The target was a bacterial protein of the PD-(D/E)XK nuclease superfamily: MPLFNLFDKFHQIVRQLRYRYDSRETLNVHDEYDMQNLLHSLLHLYFDDIRPEEWTPSYAGKSSRMDFLLKDYKIIIEVKKTRKGLTERELGTQLIDDIARYKSHPDCETLLCFTYDPEGLIGNPRGLENDLNRQEENGLNVKVIIRP

The starting design was a minibinder of 93 residues: SPKLIHKMKARGIVYLVFKDGNNRMLAIVDEDGNIMVIPAEGMSEEEKIKMAKSIIKKIEIKNNVAIFLLSDGSKIKIEFKDGKVTVEEIPPQ

A model of the two together, with the target as the first chain:
């Protein structure tokens, strides 16, 4: 599966970029914006139709934007990057909120929540993945992926 | 023939994705002309190198300009000028 392999290798790619340009921090992944830009470009290696998509729940009236929609596969990818000052509890809450938000999305069968933790701020990343990963009878598969 | 299917500029970096048939690769270029090329996964290292050379024949860097010569004779010209970046697709001669 090229998408999961990409998530597995994402940190290696970031380190290779940083090594080539470490005197110029323009290629460092500092925040979610940097992560989104790099990941967006990497996704074009494997997929044709990648959208930052606005979605408005029927009753809310406000738009909700997702990071990436792979429409042909009905996959939504939400990305997060850990930072100093973001507690593991706060991250878990954000992930739960994302999962709840996408349960009502009409075209989403799979939600991939990719969290990039280059500094190892999550004490038990496999445990957090296991707590949040689930499949629902009403159609939303959730996969939380924390790397490294 | 190779096509540029994605281009993005962010924080002084240009991201370019090239496609030729089922083969794809990402080129990342900075203002100093440093370049990294990342072929799509799912093949051996030898196959990745062969695929990359089948899409991009040559990369020339002079001052503030990078030129990618593609296998069909077309070119991608990247110019970093006054804090701005332009990307121009030049058809074969």
């Amino acid at each position: 599966m090229p998408l999961f392999n990409l998530f597995d290798k994402f940190h290696q790619i970031v380190r290779q970029l940083r090594y080539r340009y470490d005197s110029r921090e323009t290629l460092n992944v500092h925040d979610e914006y940097d992560m989104q830009n790099l990941l967006h470009s990497l996704l074009h290696l494997y997929f044709d139709d990648i959208r930052p998509e606005e979605w408005t729940p029927s009753y809310a009236g406000k738009s909700s934007r997702m990071d990436f929609l792979l429409k042909d596969y009905k996959i939504i990818i939400e990305v997060k990057k850990t930072r100093k000052g973001l507690t593991e509890r706060e991250l878990g809450t954000q992930l739960i909120d994302d999962i709840a938000r996408y349960k009502s999305h009409p075209d989403c069968e799979t939600l991939l929540c990719f969290t990039y933790d280059p500094e190892g701020l999550i004490g038990n990343p496999r445990g957090l993945e296991n707590d949040l990963n689930r499949q629902e009878e009403n159609g939303l598969n959730v996969k939380v992926i924390i790397r490294p | 023939s190779p096509k540029l299917i994605h281009k993005m500029k962010a924080r002084g970096i240009v991201y370019l994705v090239f496609k030729d048939g089922n083969n794809r690769m990402l080129a990342i270029v900075d203002e100093d002309g440093n370049i990294m090329v990342i072929p799509a996964e799912g093949m051996s290292e030898e196959e990745k190198i062969k695929m990359a050379k089948s899409i991009i024949k040559k990369i020339e860097i002079k001052n503030n300009v990078a030129i990618f010569l593609l296998s069909d004779g077309s070119k991608i010209k990247i110019e970093f000028k006054d804090g701005k970046v332009t990307v121009e697709e030049i058809p074969p001669q």

The site on the target was largely helical. It had a nonpolar middle, formed by Leu17, Leu38, Leu42, Leu45 and Tyr46, alongside the polar residues Asn37, His40, Ser41 and His44. Charged residues lay around these: acidic Asp31, Asp34 and Asp48, and basic Lys9, Arg20 and Arg24. The starting binder covered this surface with three strands and several loop residues.

Binding was never measured, and every structure and outcome described here was computed by a model that predicts protein structures. Each step made one mutation in the template, meaning the best design up to that point.

## Step 1: p.Ile28Lys

Predicted affinity fell sharply with p.Ile28Lys, in the binder's third strand. Ile28 had rested against target Leu17, whereas the lysine variant could not be placed on the target with confidence. A charged side chain is costly to bury beside a leucine unless an opposite charge is close by, which probably accounted for the loss. The starting design remained the template.

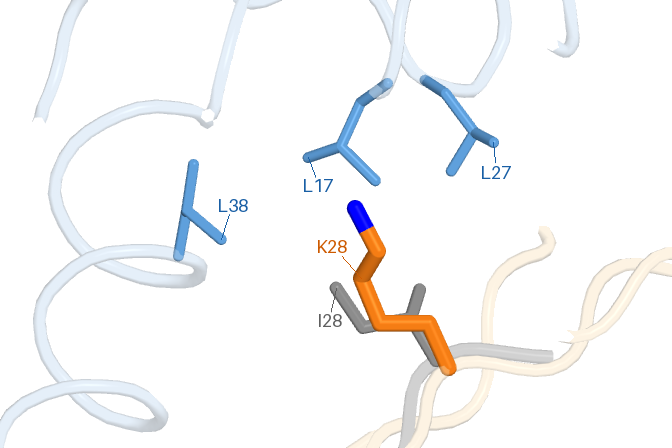
The p.Ile28Lys variant is laid onto the template's pose, with the old side chain in gray, the new one in orange, and target Leu17, Leu27 and Leu38 in blue. Only one of the repeated predictions is pictured each time, with dashes for its possible hydrogen bonds; the text goes by what most predictions agree on, which may be fewer bonds.

## Step 2: p.Met36Gln

The loop mutation p.Met36Gln was predicted to be very harmful and was dropped. Binder Met36 had lain against target Gln16 and Leu17, but with glutamine no reliable arrangement of the complex emerged. The two side chains are similar in length, so the likelier problem was polarity: an amide needs hydrogen-bond partners, and the side chain of target Leu17 offers none.

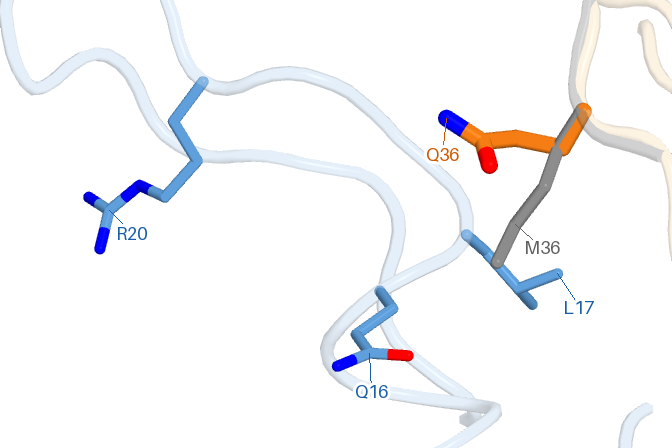
Target Gln16, Leu17 and Arg20 are shown around p.Met36Gln.

## Step 3: p.Ala10Leu

With p.Ala10Leu in its first strand, the binder was predicted to bind far worse. Ala10 had only grazed target Asn37, and the leucine variant had no dependable position on the target. So slight a contact did not explain so large an effect, although there may have been too little room for a branched side chain. Alanine was retained.

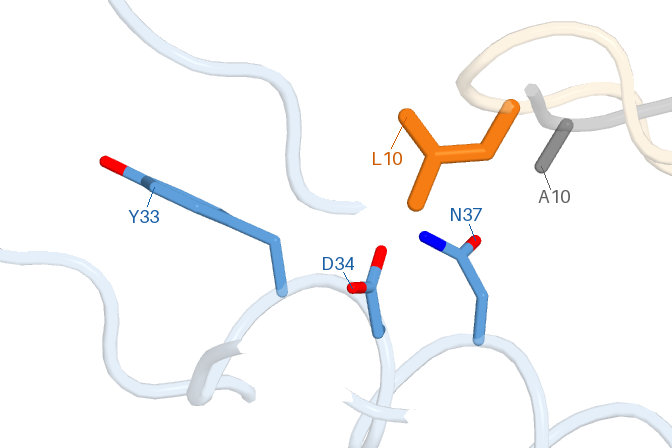
The mutation p.Ala10Leu appears with target Tyr33, Asp34 and Asn37.

## Step 4: p.Tyr15Phe

In the second strand, p.Tyr15Phe was predicted to be harmless, leaving the design about level with the template. Binder Phe15 met target Leu38 and Ser41 just as the tyrosine had. This suggested that the ring supplied the useful contact and that the hydroxyl added little. With no clear gain, the template kept Tyr15.

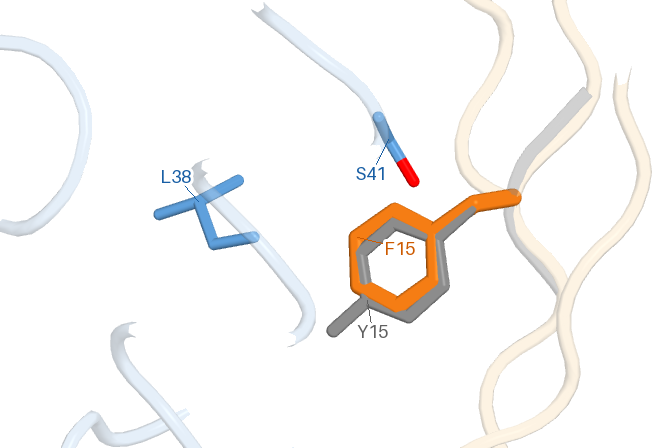
Target Leu38 and Ser41 are drawn beside p.Tyr15Phe.

## Step 5: p.Arg24Val

The third-strand mutation p.Arg24Val was expected to hurt severely and was not kept. The binder's Arg24 had donated hydrogen bonds to the backbone of target His44 and Phe47, leaned on Leu45 and formed a salt bridge with Asp48. With valine, the binder's placement became uncertain. A short, uncharged side chain can reproduce none of those polar interactions, so the mutation probably removed an anchor of the interface.

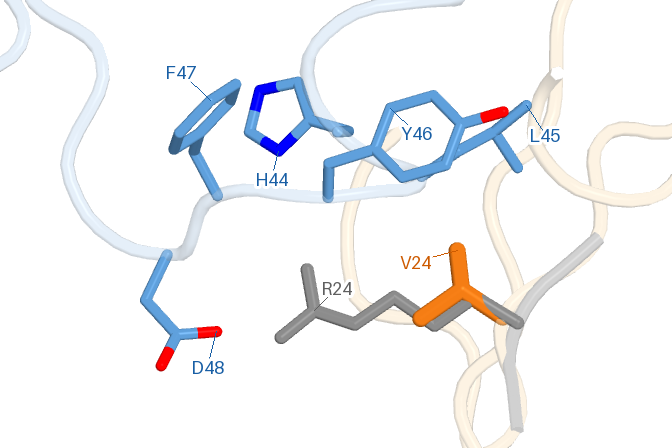
The p.Arg24Val variant is superimposed on the template's pose, with target His44, Leu45, Tyr46, Phe47 and Asp48.

## Step 6: p.Tyr15Asp

A steep fall in predicted affinity followed p.Tyr15Asp, and the template stayed as it was. The binder's ring had covered target Leu38 and Ser41, while the aspartate variant yielded no convincing complex. Since phenylalanine had been tolerated, losing the hydroxyl was an unlikely cause. More plausibly, the damage came from removing the ring, from placing a charge beside target Leu38, or from both.

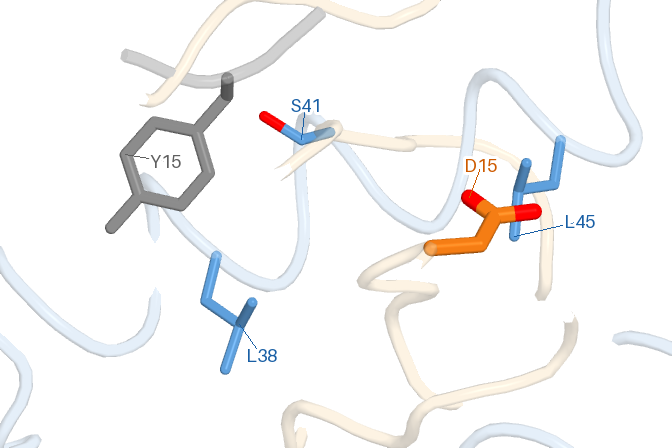
Target Leu38, Ser41 and Leu45 are shown with p.Tyr15Asp, overlaid on the template's pose.

## Step 7: p.Arg11Asp

The charge reversal p.Arg11Asp, in the loop after the first strand, was predicted to be harmful. Binder Arg11 had formed salt bridges with target Asp31 and Asp34. Aspartate gave these up and brought its own negative charge close to Asp34, where it was presumably repelled. Elsewhere, binder Ile38 gained contact with target Leu42, while binder Ile13 and Asp32 lost their packing against target Thr26 and Arg24, respectively. The mutation was set aside.

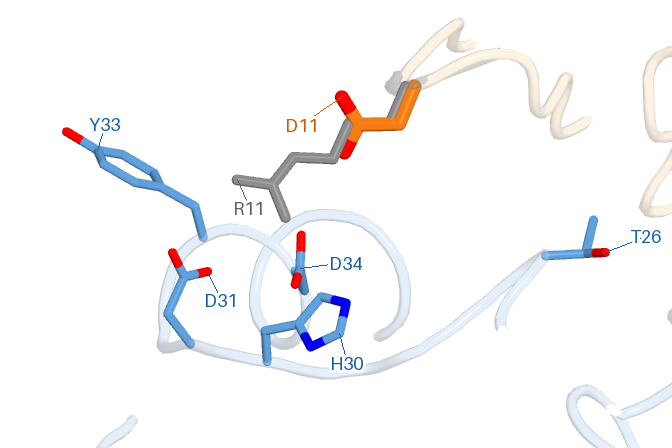
The mutation p.Arg11Asp is drawn with target Thr26, His30, Asp31, Tyr33 and Asp34.

## Step 8: p.Glu41Leu

Predicted affinity rose with the loop mutation p.Glu41Leu, and this variant became the template. Binder Glu41 had touched target Lys9 and Tyr46 and formed a salt bridge with the lysine. Leucine gave up the salt bridge but stayed against both residues, kept the backbone hydrogen bond to Tyr46, and also reached target Asn5 and Leu6.

Broader nonpolar contact appeared to be worth more here than the ion pair, whose benefit can be small where water competes for the charges. The gain came even though binder Ile13, Asp30 and Asp32 no longer rested against target Thr26, Tyr21 and Arg24, respectively.

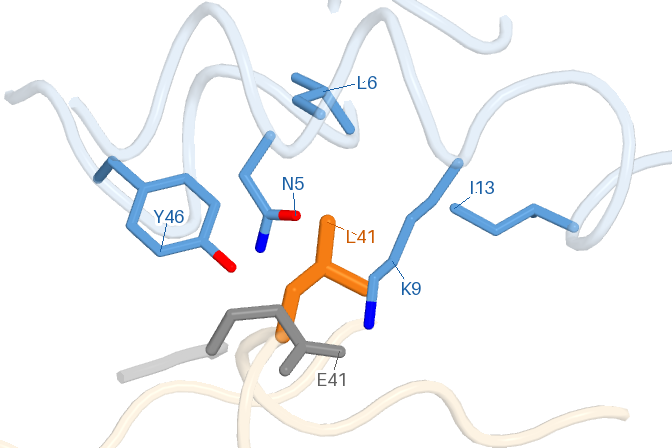
Target Asn5, Leu6, Lys9, Ile13 and Tyr46 are shown around p.Glu41Leu.

## Step 9: p.Arg11Phe

Added to the Leu41 template, p.Arg11Phe gave a design predicted to bind much worse, and it was discarded. Binder Arg11 had paired with target Asp31 and Asp34 while lying against Tyr33. The phenylalanine variant could not be positioned reliably. A ring might in principle stack on that tyrosine, but it cannot form salt bridges, and its rigid bulk may also have fitted poorly beside the acidic residues.

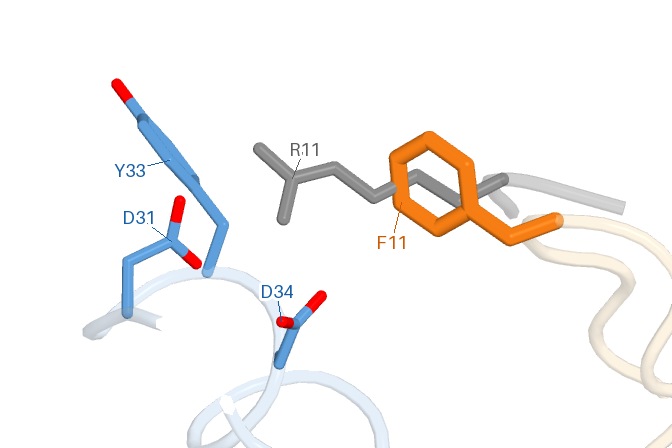
The mutation p.Arg11Phe appears beside target Asp31, Tyr33 and Asp34.

## Step 10: p.Met36Pro

The mutation p.Met36Pro was predicted to be helpful and joined Leu41 in the template. Where methionine had contacted target Gln16 and Leu17, proline contacted Leu17 and Arg20. Unlike the glutamine tried earlier, it kept a nonpolar surface against the leucine. Its ring also restricts the backbone and may have steadied the binder's loop, though the contacts alone did not establish this.

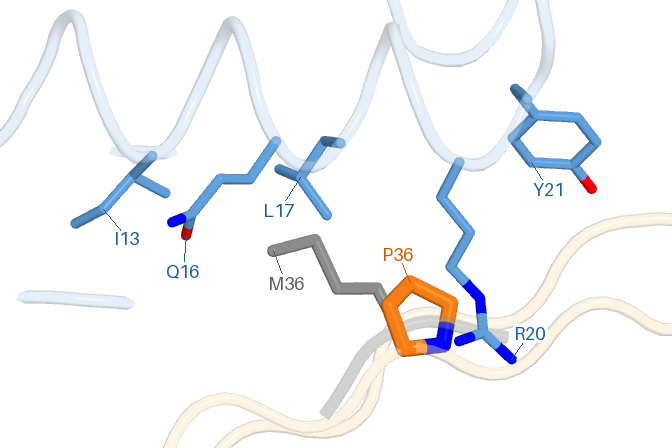
Target Ile13, Gln16, Leu17, Arg20 and Tyr21 are drawn around p.Met36Pro.

## Step 11: p.Ala40Pro

Further along the same loop, p.Ala40Pro was expected to help and was carried forward. Binder Pro40 sat against target Tyr46 as alanine had, and binder Ile28 picked up a contact with target Thr26. Because the partner at position 40 was unchanged, the benefit may have come from a closer fit between the proline and tyrosine rings, or from a stiffer backbone next to binder Leu41.

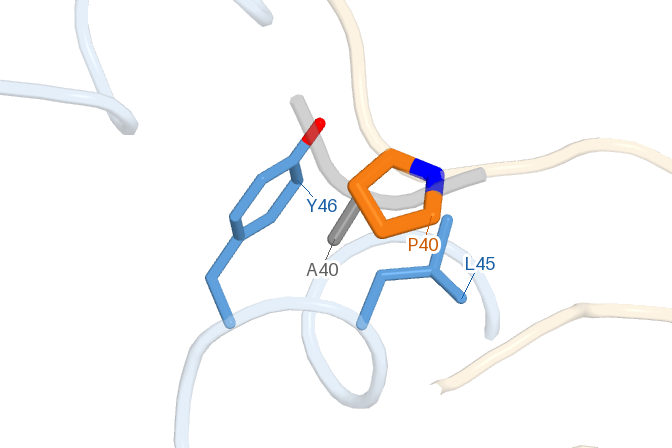
The mutation p.Ala40Pro is shown with target Leu45 and Tyr46.

## Step 12: p.Arg11Leu

Predicted affinity fell with p.Arg11Leu, so the template kept its arginine. Leucine made no consistent contact with the target, forfeiting the salt bridges to Asp31 and Asp34 and the contact with Tyr33. Binder Ile28 and Pro36 also lost touch with target Thr26. Acidic, aromatic and aliphatic replacements had all fared worse than their templates, which pointed to a need for arginine's positive charge and reach.

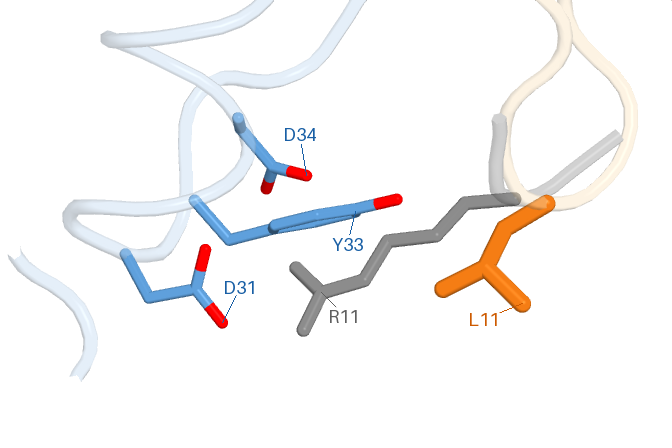
Target Asp31, Tyr33 and Asp34 are drawn near p.Arg11Leu.

## Step 13: p.Pro40Phe

The mutation p.Pro40Phe was predicted to be strongly harmful, and proline stayed. Binder Pro40 had met target Tyr46, whereas phenylalanine lay against Leu45 instead, and binder Ile28 lost target Thr26. Both alanine and proline had fitted against the tyrosine, so the position seemed to suit a compact side chain. The large ring may have displaced the loop while also removing proline's restraint on it.

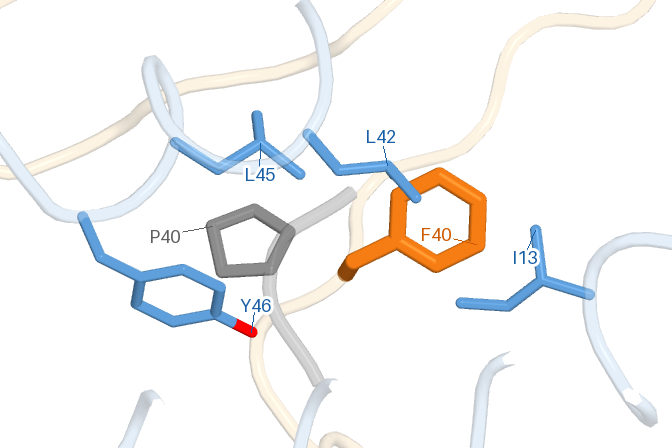
The mutation p.Pro40Phe appears with target Ile13, Leu42, Leu45 and Tyr46.

## Step 14: p.Val17Leu

A binder carrying p.Val17Leu in its second strand was predicted to bind far worse and did not replace the template. Val17 had touched target His44, and leucine reached both His44 and Leu45. Binder Ile13 gained contact with target Leu27, while binder Ile28 lost target Thr26. These changes did not account for the size of the drop. Valine's preference for strands may have mattered, or the longer leucine may have crowded the target helix.

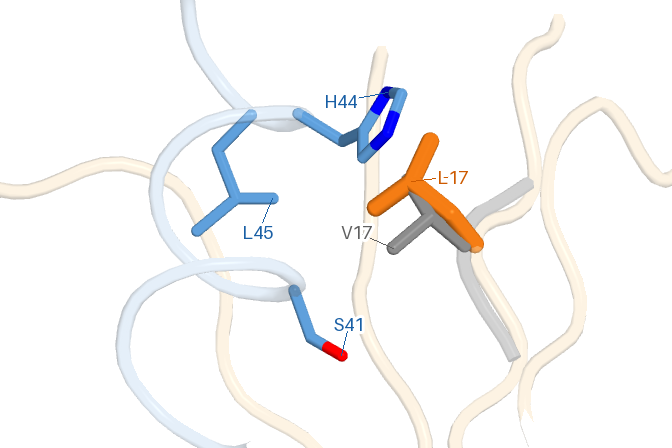
Target Ser41, His44 and Leu45 are shown beside p.Val17Leu.

## Step 15: p.Pro39Gly

Predicted affinity was essentially unchanged by the loop mutation p.Pro39Gly. Proline and glycine each only brushed target Leu45, consistent with a position that contributed little to the interface. Added flexibility seemed to be tolerated at this point in the binder's loop, but it brought no clear advantage, and Pro39 was retained.

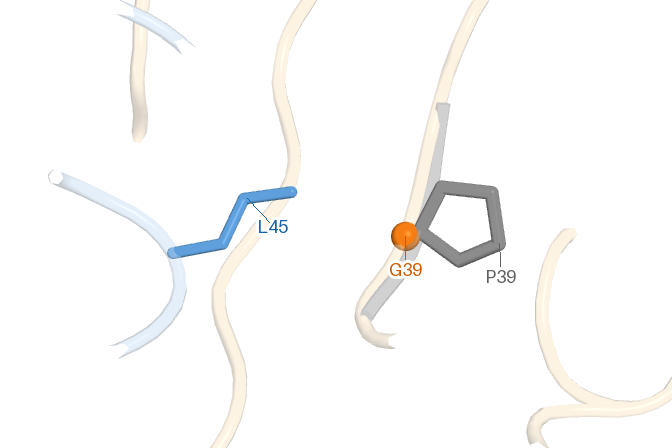
The mutation p.Pro39Gly is drawn with target Leu45.

## The resulting design

The best design came from step 11 and carried p.Met36Pro/p.Ala40Pro/p.Glu41Leu: SPKLIHKMKARGIVYLVFKDGNNRMLAIVDEDGNIPVIPPLGMSEEEKIKMAKSIIKKIEIKNNVAIFLLSDGSKIKIEFKDGKVTVEEIPPQ

It was predicted to bind far better than the starting design, and its interface was modelled with confidence.

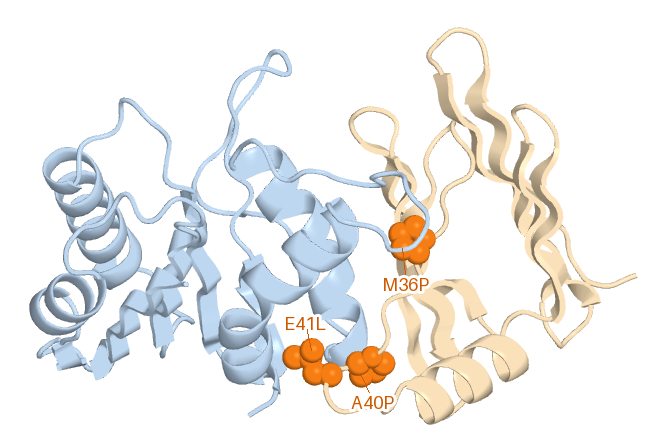
The whole final complex is shown with the target in pale blue, the binder in pale orange, and the side chains from p.Met36Pro/p.Ala40Pro/p.Glu41Leu as orange spheres.

## What the predictions favored

The predictions favored a nonpolar center flanked by arginines. Binder Arg11 paired with target Asp31 and Asp34, while binder Arg24 engaged target Asp48 and the nearby backbone. Between them, binder position 15 needed an aromatic ring, with or without a hydroxyl, and positions 28 and 36 did best with nonpolar side chains against target Leu17. Binder His6, hydrogen-bonded to target Ser41 and His44, and binder Leu26, against target Ser41 and Leu42, were in both the starting and final interfaces, but their importance was not tested.

All the predicted gains came from the binder loop after the third strand: proline at 36, proline at 40 against target Tyr46, and leucine at 41 reaching target Asn5, Leu6 and Lys9. The predictions argued against replacing either arginine, against polar or charged substitutes at binder positions 15, 28 and 36, and against bulky residues at 10, 17 and 40, where alanine, valine and proline, respectively, fared best.